# Antibody mutations against putative replication factor A protein 3

The target is putative replication factor A protein 3 from Pulicidae, possibly a single domain of it.

Target (residues written without a prefix): MTVKKANGAYMRTCNGMVSLTGLVNNVDSSGRYLNIETTDKINVKVVLNEPLSEALHGWVEIVGQPMGKDTINCSQYVIIQAEKDAEEFDVKAYNYLVHLLNNAHDAFLFEP

Starting antibody Fv (heavy chain H: and light chain L:, each numbered sequentially): VH: EVKLHQSGAELVNPGASVKISCKAPGYNLATYYFEWVKQRPGHGLEWIGEILSILGKTNYNEKFKDKATFTADTSSNTAYMQLSSLTSDDSAVYYCAKGSYDYWGQGTTVTVSS VL: DIELTQSPSSMYASLGERVTITCKASQDIRKYLNWFQQKPGKSPKTLIYHANLLADGVPSRFSGSGSGQDYSLIISSLEFEDMGIYYCLQDYSDPETFGGGTKLELK

The two are predicted to dock like this:
Amino acid sequence: MTVKKANGAYMRTCNGMVSLTGLVNNVDSSGRYLNIETTDKINVKVVLNEPLSEALHGWVEIVGQPMGKDTINCSQYVIIQAEKDAEEFDVKAYNYLVHLLNNAHDAFLFEP
Amino acid sequence: EVKLHQSGAELVNPGASVKISCKAPGYNLATYYFEWVKQRPGHGLEWIGEILSILGKTNYNEKFKDKATFTADTSSNTAYMQLSSLTSDDSAVYYCAKGSYDYWGQGTTVTVSS
Amino acid sequence: DIELTQSPSSMYASLGERVTITCKASQDIRKYLNWFQQKPGKSPKTLIYHANLLADGVPSRFSGSGSGQDYSLIISSLEFEDMGIYYCLQDYSDPETFGGGTKLELK
Repeated sequence: MTVKKANGAYMRTCNGMVSLTGLVNNVDSSGRYLNIETTDKINVKVVLNEPLSEALHGWVEIVGQPMGKDTINCSQYVIIQAEKDAEEFDVKAYNYLVHLLNNAHDAFLFEP
Repeated sequence: EVKLHQSGAELVNPGASVKISCKAPGYNLATYYFEWVKQRPGHGLEWIGEILSILGKTNYNEKFKDKATFTADTSSNTAYMQLSSLTSDDSAVYYCAKGSYDYWGQGTTVTVSS
Repeated sequence: DIELTQSPSSMYASLGERVTITCKASQDIRKYLNWFQQKPGKSPKTLIYHANLLADGVPSRFSGSGSGQDYSLIISSLEFEDMGIYYCLQDYSDPETFGGGTKLELK
């Protein structure tokens, strides 16, 4: 199944499962909720299937089902960049890719 | 403890304006959608609109676009809804809520006198 | 605007009974339908997100189902604390719209 890449702005309009990338702000005290700031600076609450036993930081990819405008039900996650000051994730390139993917269907579908 | 706290009840004259506040201590209001909802007895719930101030985004229900105005003050971490040109139809309980509706304010009762 | 029609508008049910409340949308809303419970004098409380995802802290006797235009909230075994008014909300398309509500009363 192809999972559509999104950011905060596009997460609401995506059909089904999305891939959402963000910088971890914190994990709540229960370990069940991860708070991330998306590449377009929207705070999103990530509902985890398994509680985390320790802090998580850095850039992560969340694959999951949006539950509204600012919440996603996480199926799986991948740590992209564990260190905050390491090589920085290219948020501008990511947001540009998200924009292209969300508008490419119309352009591709009607190109001669 | 993250909670939404709304300003107190208002008794106002027809034609006046009222400004309802919604405070969100403990998190940055600018980076979340905030929803505004109206509830009148016998009319259920109506979505007034939403604000996401970090992107400068407001979305109004067309029914309320000339009635309601959303603002936010990030320094006080407070969202506001102003209701103008009040009539008896505006007598209601007004709620703010976080964009996923996992937190609601306690409601603000507005009563427009006859 | 997308219209949501809840059925029934009110109902009586006995403790332990299975309760089903329906919400029909005027168009396909792709499971962007949420369920709320409101008790007298209180703010609404979210029960179900995205047609069938149970909100945190909500008892497992609550469940949701549906797709397209037709959605249901199910209480598998009614408890005293479940009395109140239930609303559906679509957040698929602006303006967001609520159903008319279903009042659930003890028989």

Every structure here is a prediction, and every statement about binding is drawn from those predictions, with nothing measured.

## Around the target's K69 loop

Q: What does H:Y33→N, in CDR-H1, do to the starting design?

A: The mutation is computed to be unfavorable. The tyrosine lies against K69, while the asparagine design cannot be placed reliably on the target. A broad ring probably supports the lysine's long hydrocarbon stem better than a short amide can. The starting design remains the current lead.

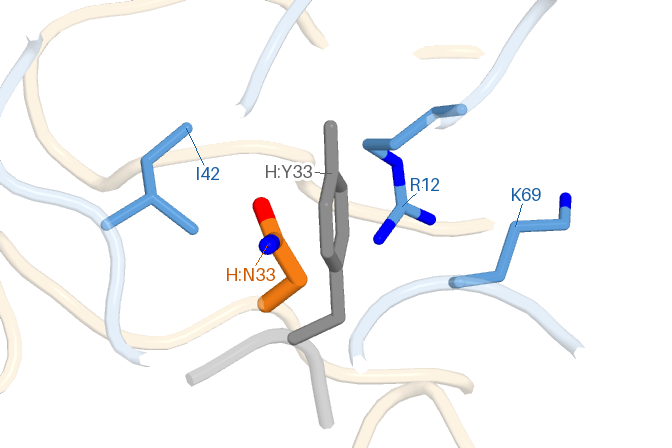
H:Y33→N near R12, I42 and K69, with the old side chain gray, the new one orange and target residues blue. The close-ups each come from a single predicted structure, whose polar contacts are dashed; a bond that most other predictions lack is treated as absent in the text.

Q: How does H:G99→Y, in CDR-H3, compare?

A: This design is less likely to bind, by the model. Glycine only grazes K69 and D70, and with tyrosine no trustworthy pose emerges. The ring may not fit, or the loop may need glycine's backbone freedom. H:G99 stays.

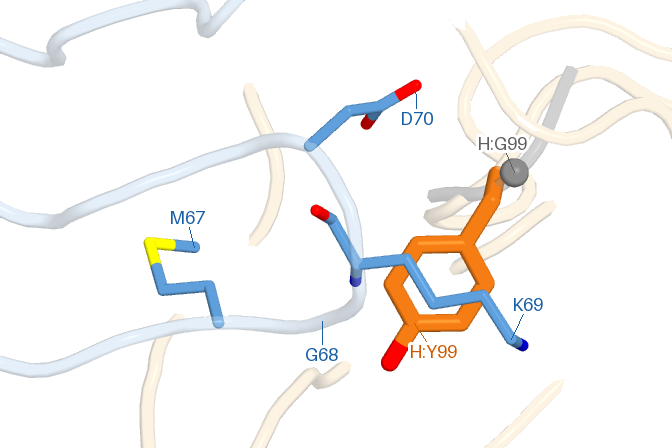
H:G99→Y laid onto the earlier design's pose, with M67, G68, K69 and D70.

Q: What follows from H:S100→D + L:L53→H, in CDR-H3 and CDR-L2?

A: The pair is computed to be favorable and becomes the current lead. Serine hydrogen-bonds to D70, whereas aspartate bonds to the backbone of K69, D70 and T71 and to the T71 side chain. A carboxylate suits backbone NH groups, which may offset the nearby negative charge of D70.

L:H53 rests on M67, as leucine did. Elsewhere, H:G99 gains a backbone hydrogen bond to K69, and H:E50 loses its close packing there. Since the mutations arrive together, neither can take the credit alone.

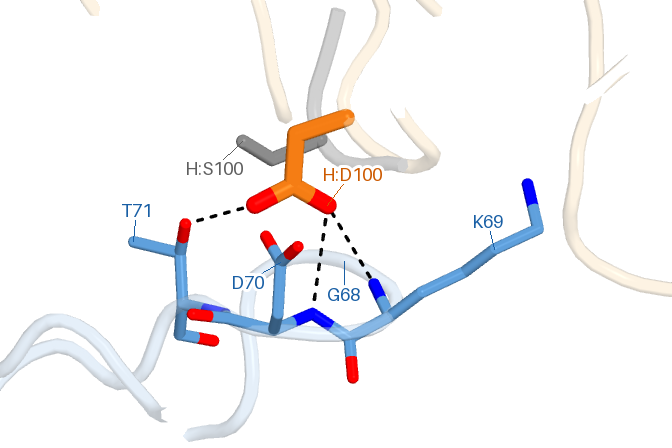
H:S100→D with G68, K69, D70 and T71.

## The helix carrying A9 and R12

Q: What happens with H:L55→T, in CDR-H2?

A: The model makes this design less likely to bind than the current lead. Leucine touches A9, but threonine holds no lasting target contact. It is probably too short to preserve this small nonpolar patch, and leucine is kept.

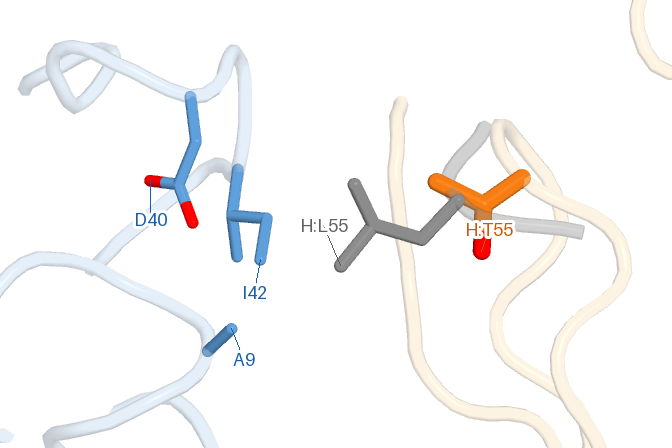
H:L55→T with A9, D40 and I42.

Q: Where does L:E96→W, in CDR-L3, leave the design?

A: It is about as likely to bind, by the model, and is not carried forward. Glutamate forms salt bridges with R12 and K69, while tryptophan lies against both. H:Y33 and H:E50 also gain packing with R12, and L:Y32 with N15. Aromatic rings pair well with positive side chains, so the new packing may compensate for the lost charge.

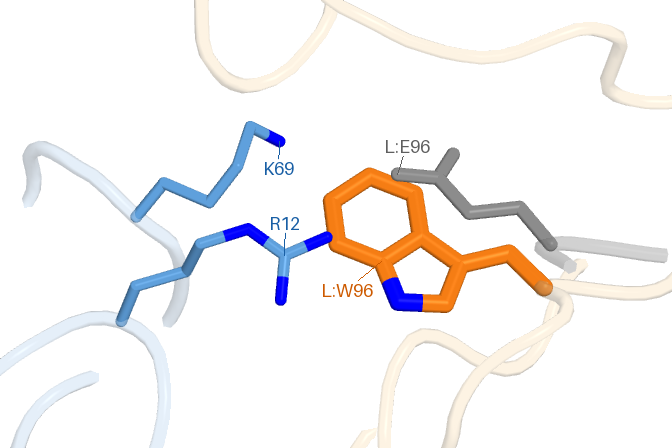
L:E96→W with R12 and K69.

Q: And L:D91→I, in the same loop?

A: The computed effect is roughly neutral, leaving the current lead in place. Aspartate merely brushes K69. With isoleucine, the backbone hydrogen-bonds to R12, but K69 loses its packing with H:E35 and its bond to H:G99. These changes may cancel.

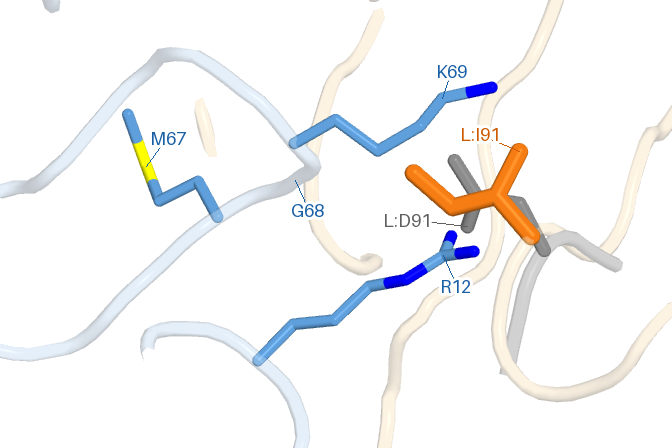
L:D91→I with R12, M67, G68 and K69.

Q: How does H:E50→L + L:H50→N, in CDR-H2 and CDR-L2, fare?

A: By the model, this design is far less likely to bind, so both mutations are dropped. In the current lead, H:E50 forms salt bridges with R12 and K69, and L:H50 leans on M67. The mutated antibody has no dependable pose. Removing an acid between positive charges is a plausible cause, but the histidine's loss could also matter.

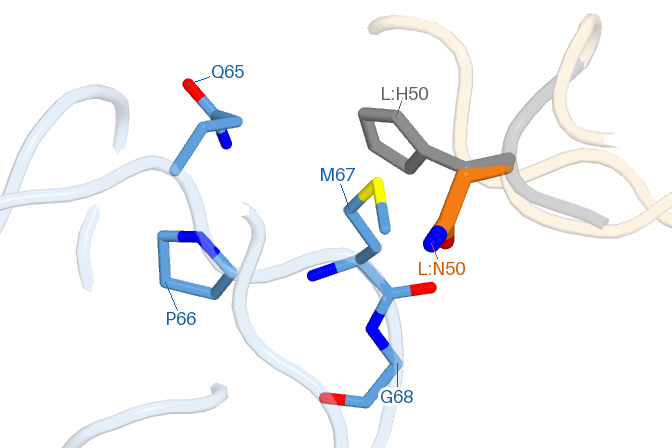
L:H50→N laid onto the earlier design's pose, with Q65, P66, M67 and G68.

Q: What does H:L55→F do in CDR-H2?

A: It is computed to be unfavorable and is set aside. Leucine reaches A9, whereas the phenylalanine design has an uncertain placement. Taken with threonine, this suggests that size and shape matter here, with leucine fitting better than a shorter side chain or a rigid ring.

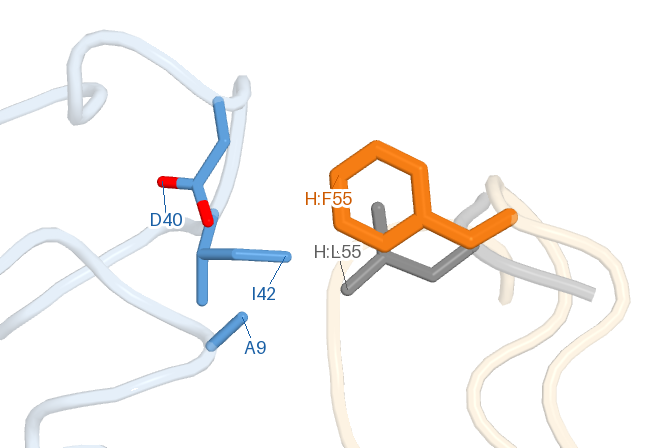
H:L55→F with A9, D40 and I42.

## The P66–T71 stretch and its surroundings

Q: What is the effect of L:Y49→F, in the framework?

A: The predicted likelihood of binding hardly changes, and tyrosine stays. Either ring sits against M67. Methionine favors aromatic neighbors, so the ring appears to do the work, with little help from the hydroxyl.

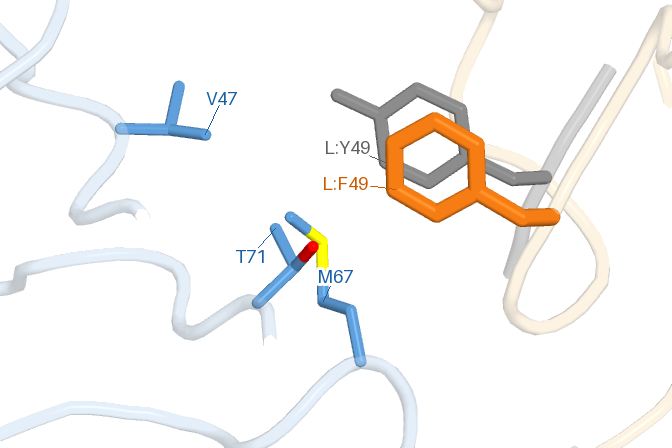
L:Y49→F with V47, M67 and T71.

Q: What about H:D100→N, in CDR-H3?

A: This mutation is computed to be about neutral, and aspartate is retained. Asparagine still contacts D70 and hydrogen-bonds to T71 and the K69 backbone. It gives up bonds to the D70 and T71 backbone, but replaces the like-charge encounter with a hydrogen bond to D70. The H:G99 bond to K69 also disappears. A negative charge seems optional in a polar side chain of this length.

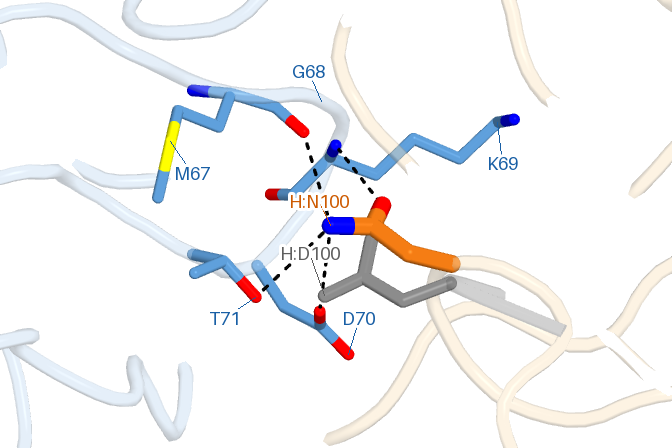
H:D100→N with M67, G68, K69, D70 and T71.

Q: How does the design respond to H:D102→T, also in CDR-H3?

A: The mutation is computed to be strongly unfavorable and is discarded. H:D102 forms a salt bridge with K45 in the starting design but has no steady target contact in the current lead. Even so, threonine leaves the model without a convincing pose. The contacts do not explain this, though aspartate might help shape the loop.

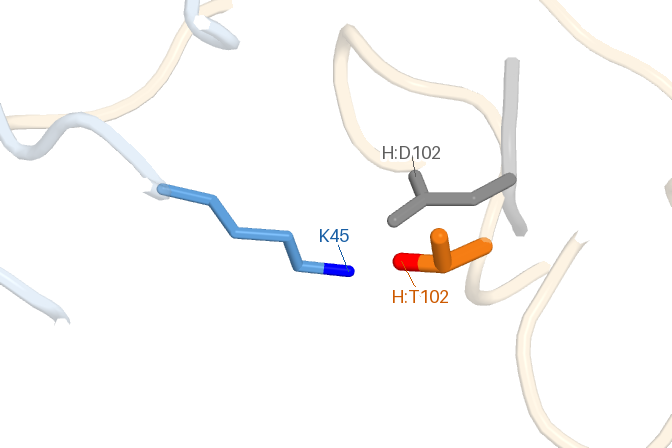
H:D102→T with K45.

Q: What comes of H:K98→N, in that same loop?

A: Binding becomes less likely, by the model, so lysine stays. Its salt bridge with D70 is lost, and asparagine keeps no consistent target contact. H:E35 also stops pressing against K69, and L:Y32 loses a hydrogen bond to the P66 backbone. Lysine's reach and positive charge probably both help it engage D70.

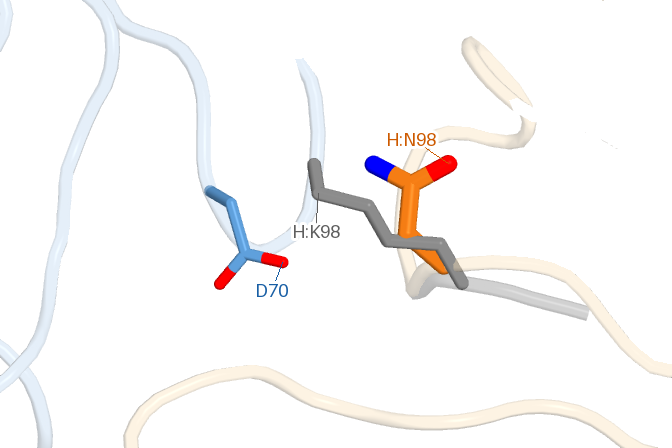
H:K98→N with D70.

Q: How does L:Y32→N, in CDR-L1, turn out?

A: The design is more likely to bind, by the model, and takes over as the current lead. Tyrosine hydrogen-bonds to the P66 backbone, while asparagine only skims N15. H:Y33 gains contact with R12, and H:G99 loses its bond to K69. These contacts do not clearly account for the gain, although a smaller residue may let the surfaces settle differently.

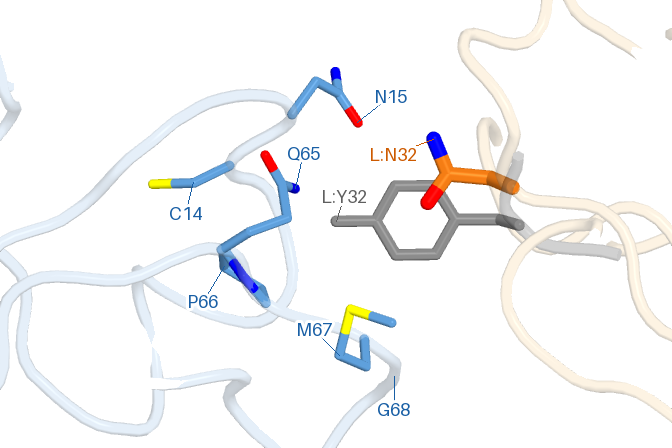
L:Y32→N with C14, N15, Q65, P66, M67 and G68.

## The N43 strand and the D70 loop

Q: What does H:T31→Q do in CDR-H1?

A: It is computed to be strongly favorable, making this design the current lead. Threonine has both a backbone-to-backbone hydrogen bond and a side-chain bond with N43. Glutamine keeps the backbone link, lies along N43, and hydrogen-bonds to E37 and the K41 backbone. Its longer arm and terminal amide apparently reach partners that threonine cannot.

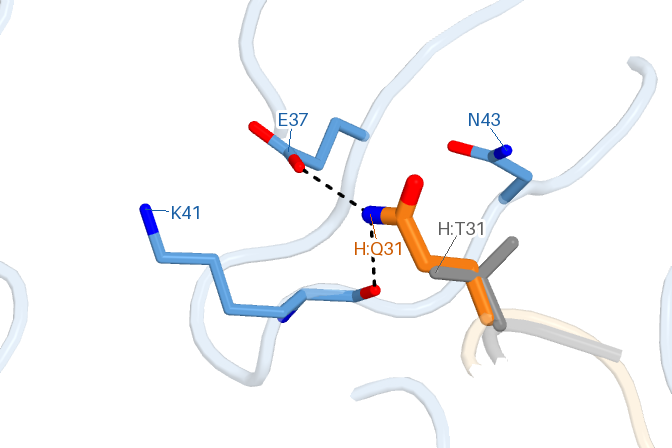
H:T31→Q with E37, K41 and N43.

Q: What results from H:D100→E, in CDR-H3?

A: The model rates this design far less likely to bind, and aspartate stays. Glutamate keeps the contacts with G68, K69 and D70, including the backbone bonds and the close like charge, but loses the hydrogen bonds to T71. H:Y32 also loses touch with D70, while H:Q31 gains a bond to N43. Aspartate and asparagine both engage T71, so the extra methylene probably pushes the polar tip out of position.

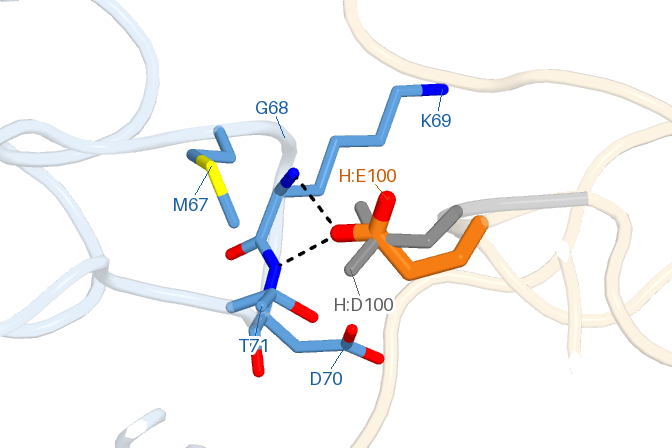
H:D100→E with M67, G68, K69, D70 and T71.

## What this target wants from a binder

The best design overall carries H:T31→Q + H:S100→D + L:Y32→N + L:L53→H. By the model, it is far more likely to bind than the starting design, and its interface is predicted with confidence.

Final sequence: VH: EVKLHQSGAELVNPGASVKISCKAPGYNLAQYYFEWVKQRPGHGLEWIGEILSILGKTNYNEKFKDKATFTADTSSNTAYMQLSSLTSDDSAVYYCAKGDYDYWGQGTTVTVSS VL: DIELTQSPSSMYASLGERVTITCKASQDIRKNLNWFQQKPGKSPKTLIYHANHLADGVPSRFSGSGSGQDYSLIISSLEFEDMGIYYCLQDYSDPETFGGGTKLELK

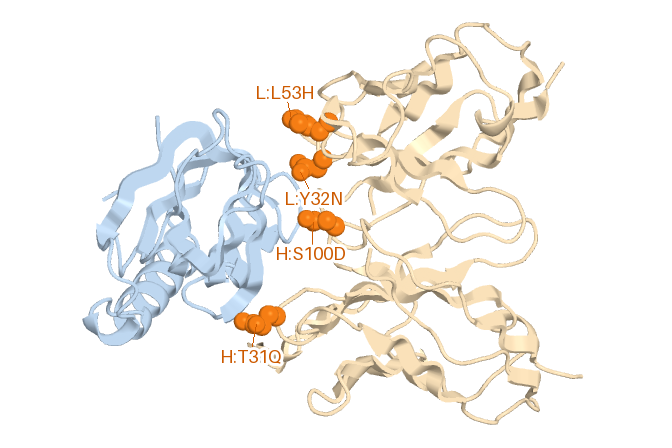
The final complex, with the target pale blue, the binder pale orange and side chains that differ from the start as orange spheres.

Along the E37, K41 and N43 strands, the predictions favor glutamine at H:31, the clearest single gain. Nearby, H:L52 and H:I54 cover I42 and K41, while H:55, which meets D40 in the final design, prefers leucine.

Around R12 and K69, the favored designs combine the ring of H:Y33 with the acids H:E35, H:E50, L:D94 and L:E96, although tryptophan serves about equally at L:96. The D70 loop suits lysine at H:98, glycine at H:99, and aspartate or asparagine at H:100. M67 takes an aromatic ring at L:49, alongside histidines at L:50 and L:53. At L:32, asparagine is preferred to tyrosine.

The predictions argue against asparagine at H:33 or H:98, bulk at H:99, and threonine or phenylalanine at H:55. The steepest computed losses come from lengthening H:D100 to glutamate, from H:E50→L + L:H50→N, and from H:D102→T, which warns that even a residue without steady target contact may matter.